The target is a MoaD-related C-terminal domain-containing protein of molybdopterin cofactor biosynthesis, from Chloroflexota, and the sequence shown may be just one domain of it. The binder is a helical minibinder of 91 residues.

Target: MTARVEHDYYGVPVWLMKEYLFQLGGRPVGDNQVEGDGWRATLRAAEWRSIGSLRVGGATVVFEGEQATLDALFERLHWKTLRGGG

Starting binder: SLEEVIKMLESVWEKVEAAGPKNMREAERIIFQLVRDYIRENGLEYLLSIADEADKILSEAIEKGGESEPNKWEDIFSFVVVYMLEAVANQ

Modelled complex:
Amino acid sequence: MTARVEHDYYGVPVWLMKEYLFQLGGRPVGDNQVEGDGWRATLRAAEWRSIGSLRVGGATVVFEGEQATLDALFERLHWKTLRGGG
Amino acid sequence: SLEEVIKMLESVWEKVEAAGPKNMREAERIIFQLVRDYIRENGLEYLLSIADEADKILSEAIEKGGESEPNKWEDIFSFVVVYMLEAVANQ
Repeated sequence: MTARVEHDYYGVPVWLMKEYLFQLGGRPVGDNQVEGDGWRATLRAAEWRSIGSLRVGGATVVFEGEQATLDALFERLHWKTLRGGG
Repeated sequence: SLEEVIKMLESVWEKVEAAGPKNMREAERIIFQLVRDYIRENGLEYLLSIADEADKILSEAIEKGGESEPNKWEDIFSFVVVYMLEAVANQ
């Protein structure tokens, strides 16, 4: 059963999110697409957000895979993004 | 406070934009030079360790993959904004 989940990672640009996904077992399979064991991620620049007068960007990622596989991936990504900007 | 960090970063943004860094390593160097200068000039030394940690994480990330990416200093700045605000919010 394949799930499709979209997450925004502000403070983490697409190139850095790709590096995190590579470290978690992903490999490039297309322009801004990364595929790992049982999951695929498609990345794009996030829409700009405001924090006060500051504008911040990041990455928006669409993940596809079985929910249990994605949940494990999300926990590992949380640790990387918590330590790496957010 | 979060307001102190936002005010600092608003000031730094203007100066980085004026400097026009040409690659990600130059952007990192200029941003953190300006951040550290602001911190020292304004008595915000409690932020120095957070800035140093952000700089280290970012330097490692750029070395691993960022050198081959488009030269866009705004990506570097977004990282710094979110990292420092989250760090202060979690104290």

The site on the target includes a helix bearing Trp15, Leu16 and Glu19, a strand and loop from Tyr10 to Pro13, a stretch of strands and loops from Trp48 to Gly57, and the tail around Arg83. All structures here are computed, and each outcome comes from scoring a modelled interface, with nothing measured.

Edits are always in the binder. Each mutant is made from and compared with the parent, the best design so far, and its edits are dropped unless it becomes the new parent.

What does W13E do? Trp13, in the binder's first helix, has no stable contact with the target.

Result: The mutant is superior by the score and becomes the parent. Glu13 lies against the target's Leu54 and hydrogen-bonds to the backbone of Arg55, while the binder's Asp75 gains a hydrogen bond to the target's Trp15. A carboxylate suits an exposed backbone NH, so the edit probably helps secure this strand.

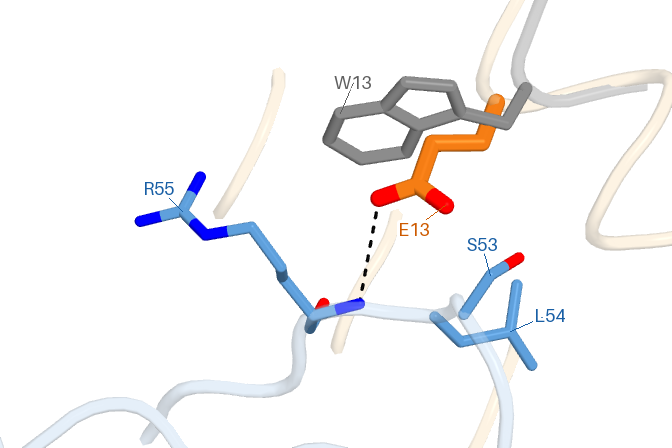
W13E beside the target's Ser53, Leu54 and Arg55, with the old side chain in gray, the new one in orange and target residues in blue. In every panel, a dashed line is a polar contact in that particular model; a bond that most other predictions lack is treated as absent in the text.

How does F79L/E86D fare? In the fourth helix, Phe79 rests on the target's Gly11 and Leu16, and Glu86 on its Arg83.

Result: The pair is predicted to be neutral. Leu79 only grazes the old partners, and the binder's Val81 leaves the target's Leu54. Asp86 and the binder's Glu53, however, form salt bridges with Arg83, which may offset the thinner packing.

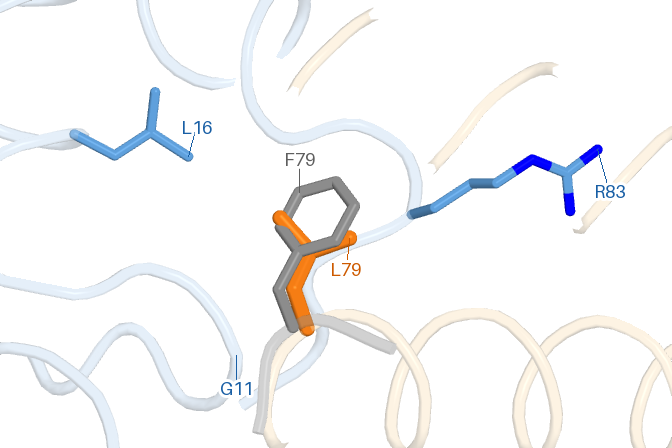
F79L with the target's Gly11, Leu16 and Arg83.

What about E69Q/V82H? The loop residue Glu69 leans on the target's Trp15, and Val82, in the fourth helix, on its Gly11.

Result: This combination is predicted to impair binding. Gln69 stays on Trp15 and His82 reaches the target's Tyr10 as well as Gly11, but the binder's Glu13 loses its backbone hydrogen bond. A polar ring may fit poorly here, though this mutant alone cannot separate the edits.

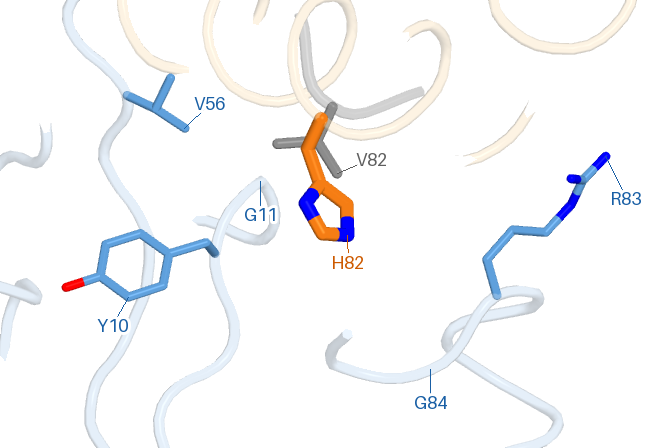
V82H among the target's Tyr10, Gly11, Val56, Arg83 and Gly84.

Does K64D matter? Lys64, in the third helix, lies against the target's Glu19.

Result: The score is essentially unchanged. Asp64 puts a negative charge near Glu19, which ought to be unfavorable, so this spot may be exposed enough for water to screen the repulsion.

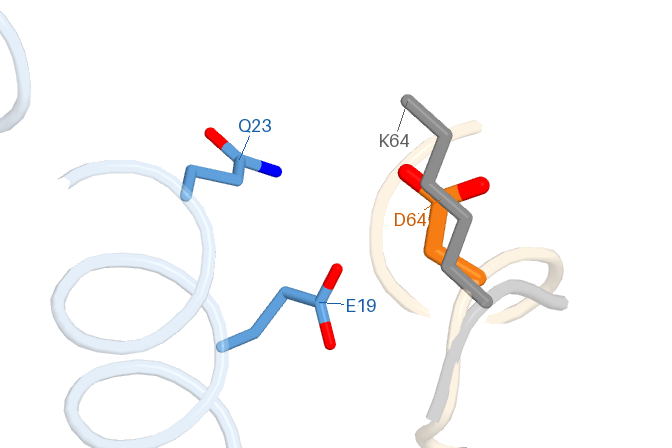
K64D near the target's Glu19 and Gln23.

What happens with G66E? Gly66 sits in a loop and just brushes the target's Trp15.

Result: The edit is predicted to be neutral. Glu66 finds no lasting partner, and the faint contact it replaces probably contributed little.

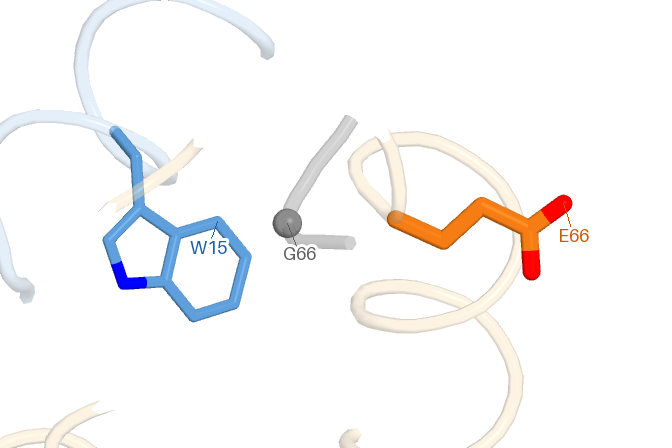
G66E and the target's Trp15.

What is the effect of F79D/Y83D? Phe79 covers the target's Gly11 and Leu16, and the binder's Tyr83, a helical turn away, touches the target's Gly84.

Result: The mutant is far inferior by the score. Both aspartates form salt bridges with the target's Arg83, but the old packing is gone, the binder's Ala61 and Glu69 leave Trp15, and Glu13 loses its backbone hydrogen bond. The new charge pairs apparently cannot replace the nonpolar surface of the rings.

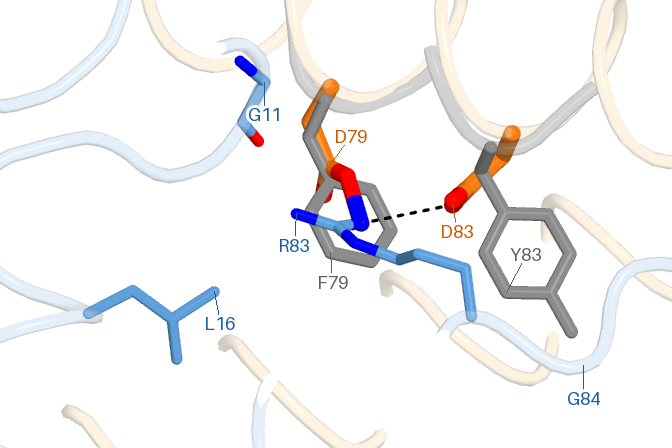
F79D/Y83D with the target's Gly11, Leu16, Arg83 and Gly84.

Where does I6F lead? In the parent, Ile6 of the first helix makes only glancing contact with the target's Ile51 and Leu54.

Result: Predicted binding stays about the same. Phe6 packs against both residues and the binder's Ile62 gains contact with Trp15, but the binder's Glu10 loses its packing and backbone hydrogen bond at the target's Ser53. The gains and losses may cancel.

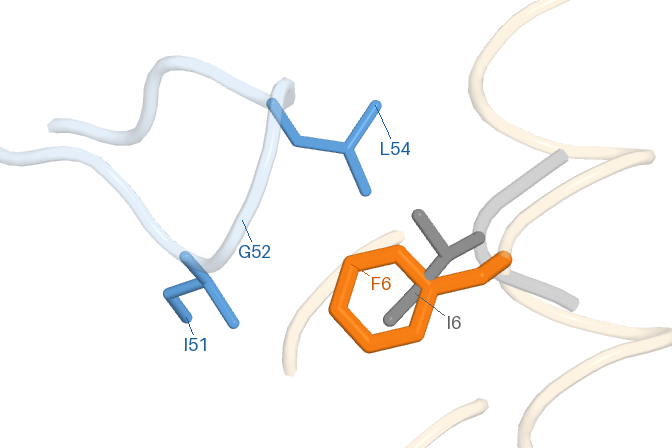
I6F beside the target's Ile51, Gly52 and Leu54.

What does E69D change? It shortens the loop side chain that rests on the target's Trp15 while keeping its charge.

Result: The mutant scores level with the parent. Asp69 has no persistent target contact, suggesting that touching Trp15 from this position is dispensable.

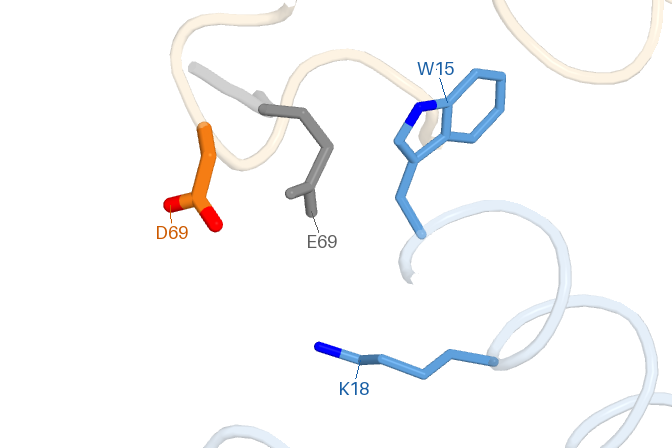
E69D near the target's Trp15 and Lys18.

How about K64L/V82I? Lys64 contacts the target's Glu19, and Val82 its Gly11.

Result: Together the edits are predicted to be neutral. Leu64 remains against Glu19, and Ile82 spans the target's Tyr10, Gly11 and Val56. Elsewhere, the binder's Ile57 meets Arg83, its Ala61 shifts from Trp15 to Leu16, and its Phe79 loses Leu16. Packing seems to be redistributed with no net gain.

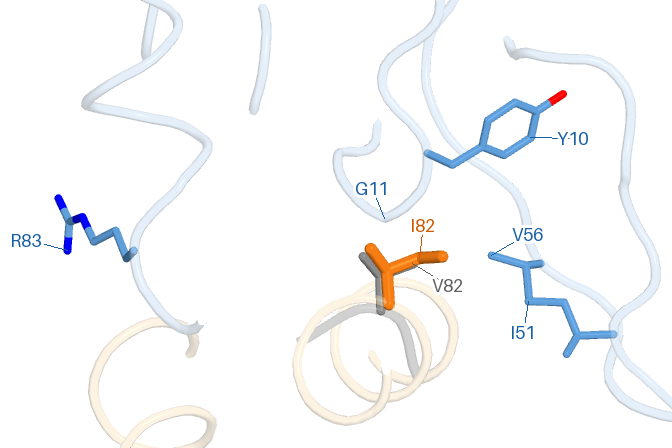
V82I among the target's Tyr10, Gly11, Ile51, Val56 and Arg83.

Does A87I make a difference? Ala87, late in the fourth helix, has no regular contact with the target.

Result: No real change in binding is predicted. Ile87 does not engage the target either, so its extra bulk probably falls outside the interface.

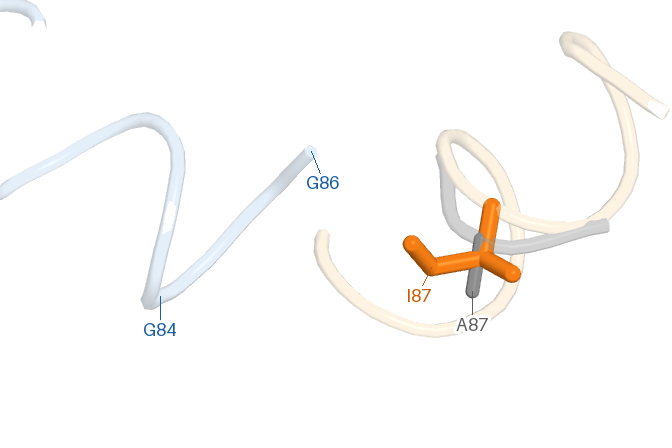
A87I with the target's Gly84 and Gly86.

What follows from L9E? Leu9, in the first helix, nestles against the target's Leu54.

Result: The edit is predicted to be strongly deleterious. Glu9 still touches Leu54 and adds a hydrogen bond to the target's Ser53. Its binder neighbors Glu10 and Glu13, though, lose their bonds to the target backbone, and Glu10 also comes off Leu54. A charge in this nonpolar contact likely unsettles the whole patch.

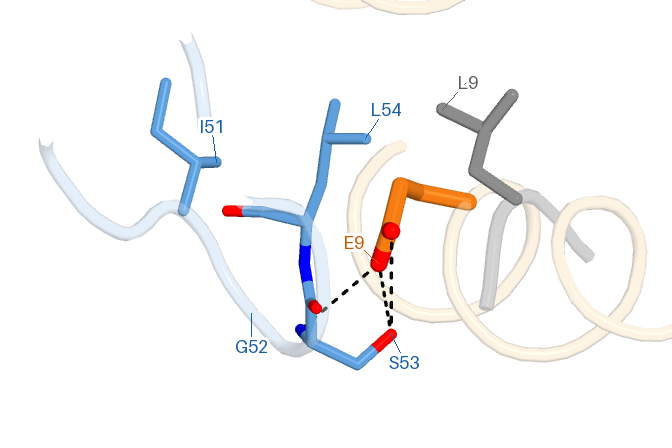
L9E beside the target's Ile51, Gly52, Ser53 and Leu54.

What comes of D75K? Asp75, in the fourth helix, sits on the target's Pro13 and hydrogen-bonds to its Trp15.

Result: By the score, this mutant is greatly inferior. Lys75 keeps the Pro13 contact but loses the hydrogen bond. Aspartate can accept a bond from the indole NH of tryptophan and lysine cannot, which, along with the reversed charge, plausibly explains the drop.

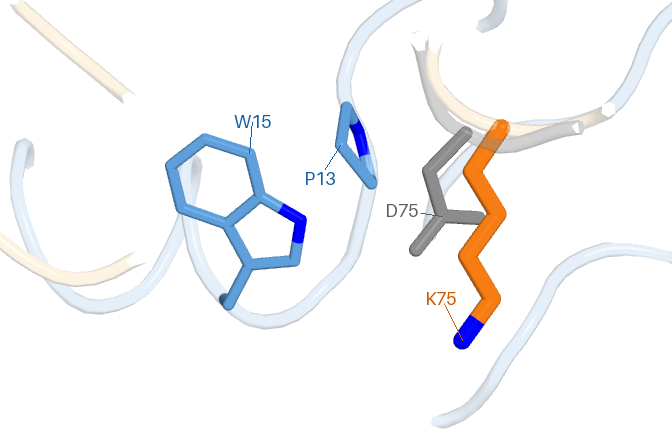
D75K with the target's Pro13 and Trp15.

How does E10M/L85F compare? Glu10, in the first helix, hydrogen-bonds to the side chain and backbone of the target's Ser53 and touches both Ser53 and Leu54. Leu85, in the fourth helix, meets the target's Ile51.

Result: The pair is predicted to impair binding. Both new residues keep the packing, but Met10 makes neither hydrogen bond, and the binder's Glu13 lets go of Leu54 and Arg55. The lost polar contacts are a likely cause, although the larger Phe85 could contribute.

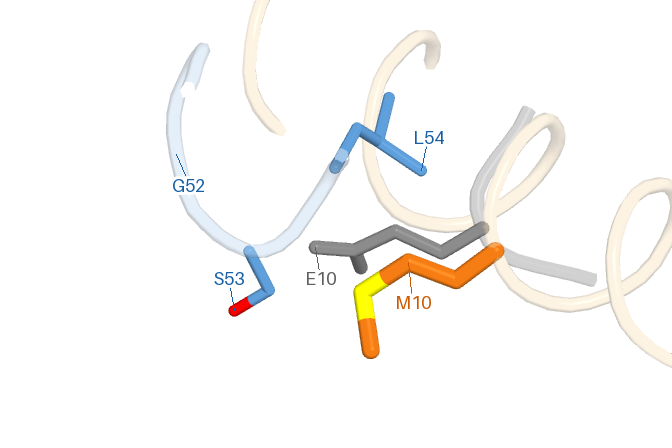
E10M beside the target's Gly52, Ser53 and Leu54.

What about E69F/E74I? Glu69 touches the target's Trp15, and Glu74, in the fourth helix, lies along its Trp48.

Result: The score marks this mutant as inferior. Phe69 has no stable contact, and Ile74 leaves Trp48 and merely skims the target's Arg55. Since E69D gave up Trp15 at no evident cost, suspicion falls on position 74 or on exposing a phenylalanine, but neither is tested alone.

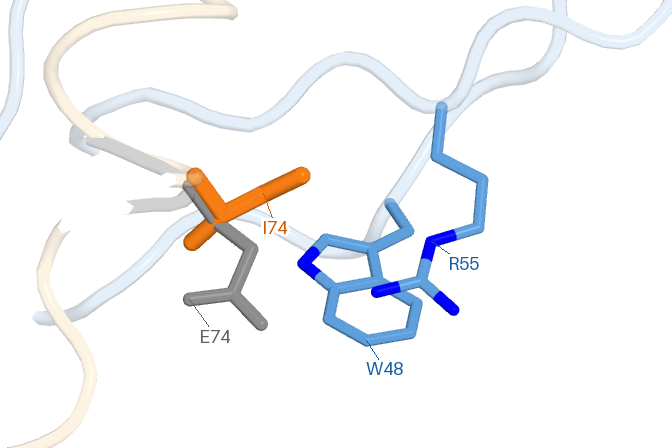
E74I near the target's Trp48 and Arg55.

What does L9T do? It puts a small, polar, branched residue in place of the leucine that packs against the target's Leu54.

Result: The edit is predicted to be deleterious. Thr9 still reaches Leu54, but the binder's Glu10 loses its packing on Ser53 and Glu13 its bond to Arg55. As with L9E, the neighbors suffer, suggesting that leucine's size and nonpolar surface help hold them in position.

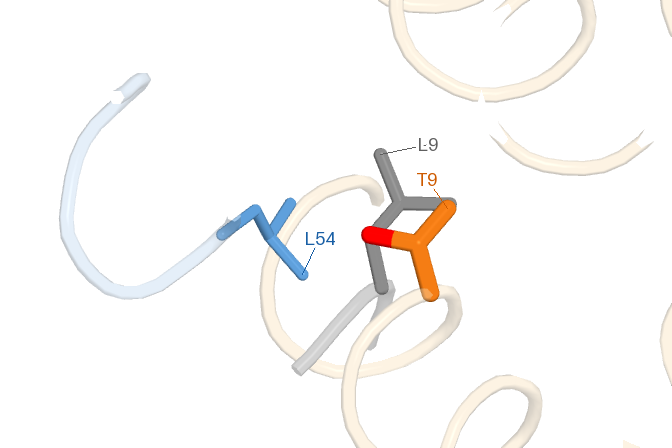
L9T and the target's Leu54.

How does M24F/E86Q perform? Met24, in the second helix, touches the target's Trp15, and Glu86 its Arg83.

Result: The predicted effect is neutral. Phe24 takes over the Trp15 contact, while Gln86 leaves Arg83 and only brushes the target's Thr81 and Leu82. Both positions seem tolerant, unless opposing effects cancel.

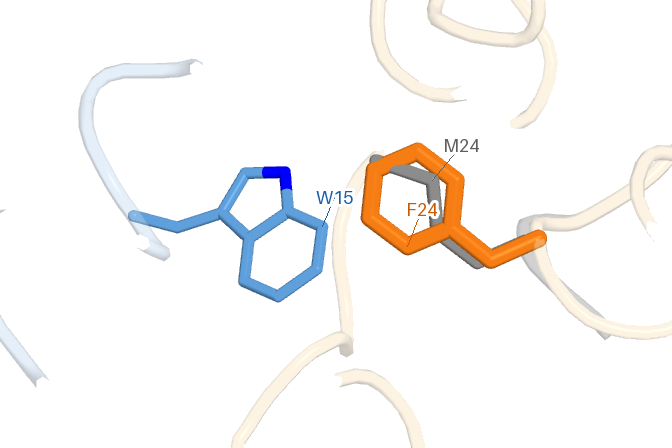
M24F and the target's Trp15.

What happens with Y83M? The binder's Tyr83 rests against Gly84 in the target's tail.

Result: Mutant and parent score about alike. Met83 makes little contact with Gly84, and the binder's Ala61 slips off Trp15. The ring thus appears unnecessary, which hints that the damage in F79D/Y83D came from position 79 or from the added charges.

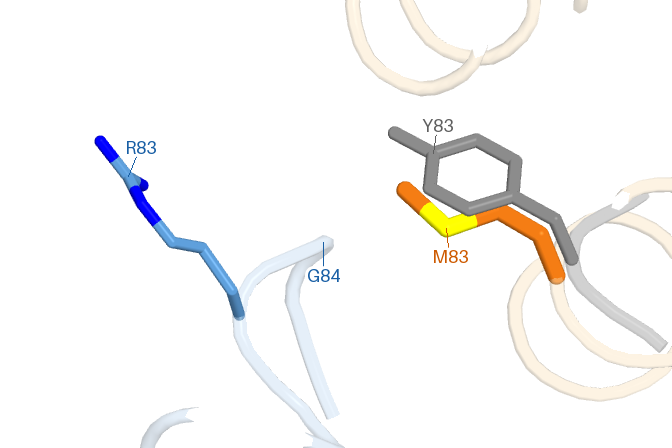
Y83M beside the target's Arg83 and Gly84.

What is the effect of E69Q/V82I? In the parent, Glu69 lies on the target's Trp15 and Val82 on its Gly11.

Result: The pair is predicted to improve binding and is kept. Gln69 holds the Trp15 contact, and Ile82 extends across the target's Tyr10, Gly11 and Val56. This mutant differs from E69Q/V82H only at position 82, so isoleucine is preferred to histidine there, probably as a better nonpolar fit. Yet K64L/V82I was neutral, so the gain over the parent cannot be credited to Ile82 alone.

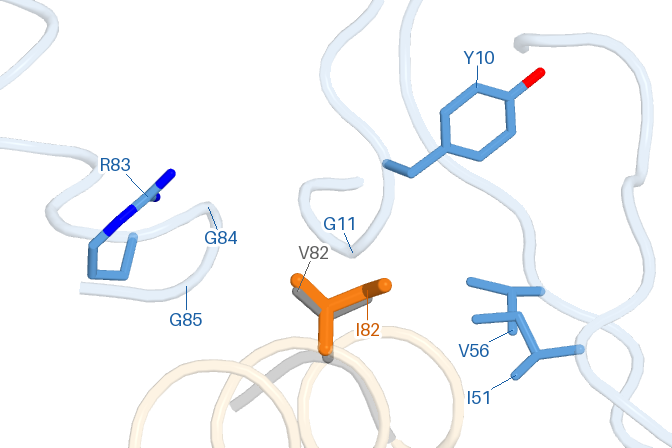
V82I among the target's Tyr10, Gly11, Ile51, Val56 and Arg83.

The best design overall is W13E/E69Q/V82I, which is superior to the start by the score and has a confidently predicted interface.

Final binder: SLEEVIKMLESVEEKVEAAGPKNMREAERIIFQLVRDYIRENGLEYLLSIADEADKILSEAIEKGGESQPNKWEDIFSFVVIYMLEAVANQ

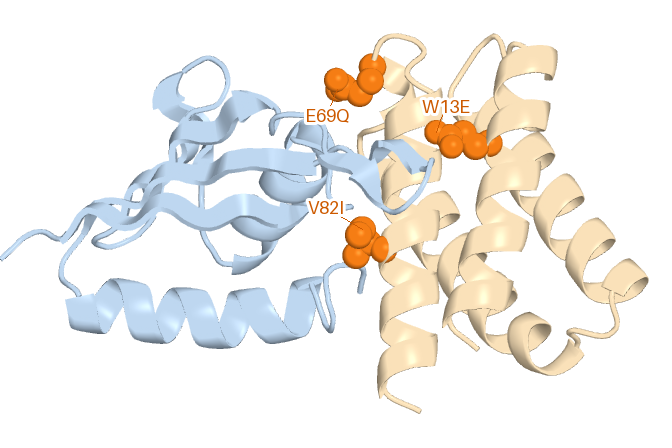
The final complex, with the target in pale blue, the binder in pale orange and the side chains that differ from the start as orange spheres.

The predictions favor a binder that grips the target's Ser53 to Arg55 with its first helix. That calls for a sizeable nonpolar residue, leucine here, at binder position 9, and hydrogen-bond acceptors such as glutamate at 10 and 13. Every mutant that lost the bond from Glu13 to the Arg55 backbone scored lower.

On the fourth helix, they favor aspartate at 75 to accept a hydrogen bond from the target's Trp15, a hydrophobic side chain at 79 over its Gly11 and Leu16, and an aliphatic one at 82, with isoleucine scoring best when paired with Gln69. The binder's Glu74 is worth keeping against Trp48, on less direct evidence. Its Phe77, Ser78, Val81 and Leu85 also line the modelled interface, though none was edited alone.

Binder positions 6, 24, 64, 66, 83, 86 and 87 tolerated at least one substitution. The predictions argue against glutamate or threonine at 9, lysine at 75, histidine at 82, and trading the nonpolar residues at 79 and 83 for acids, even when these gain salt bridges to the target's Arg83.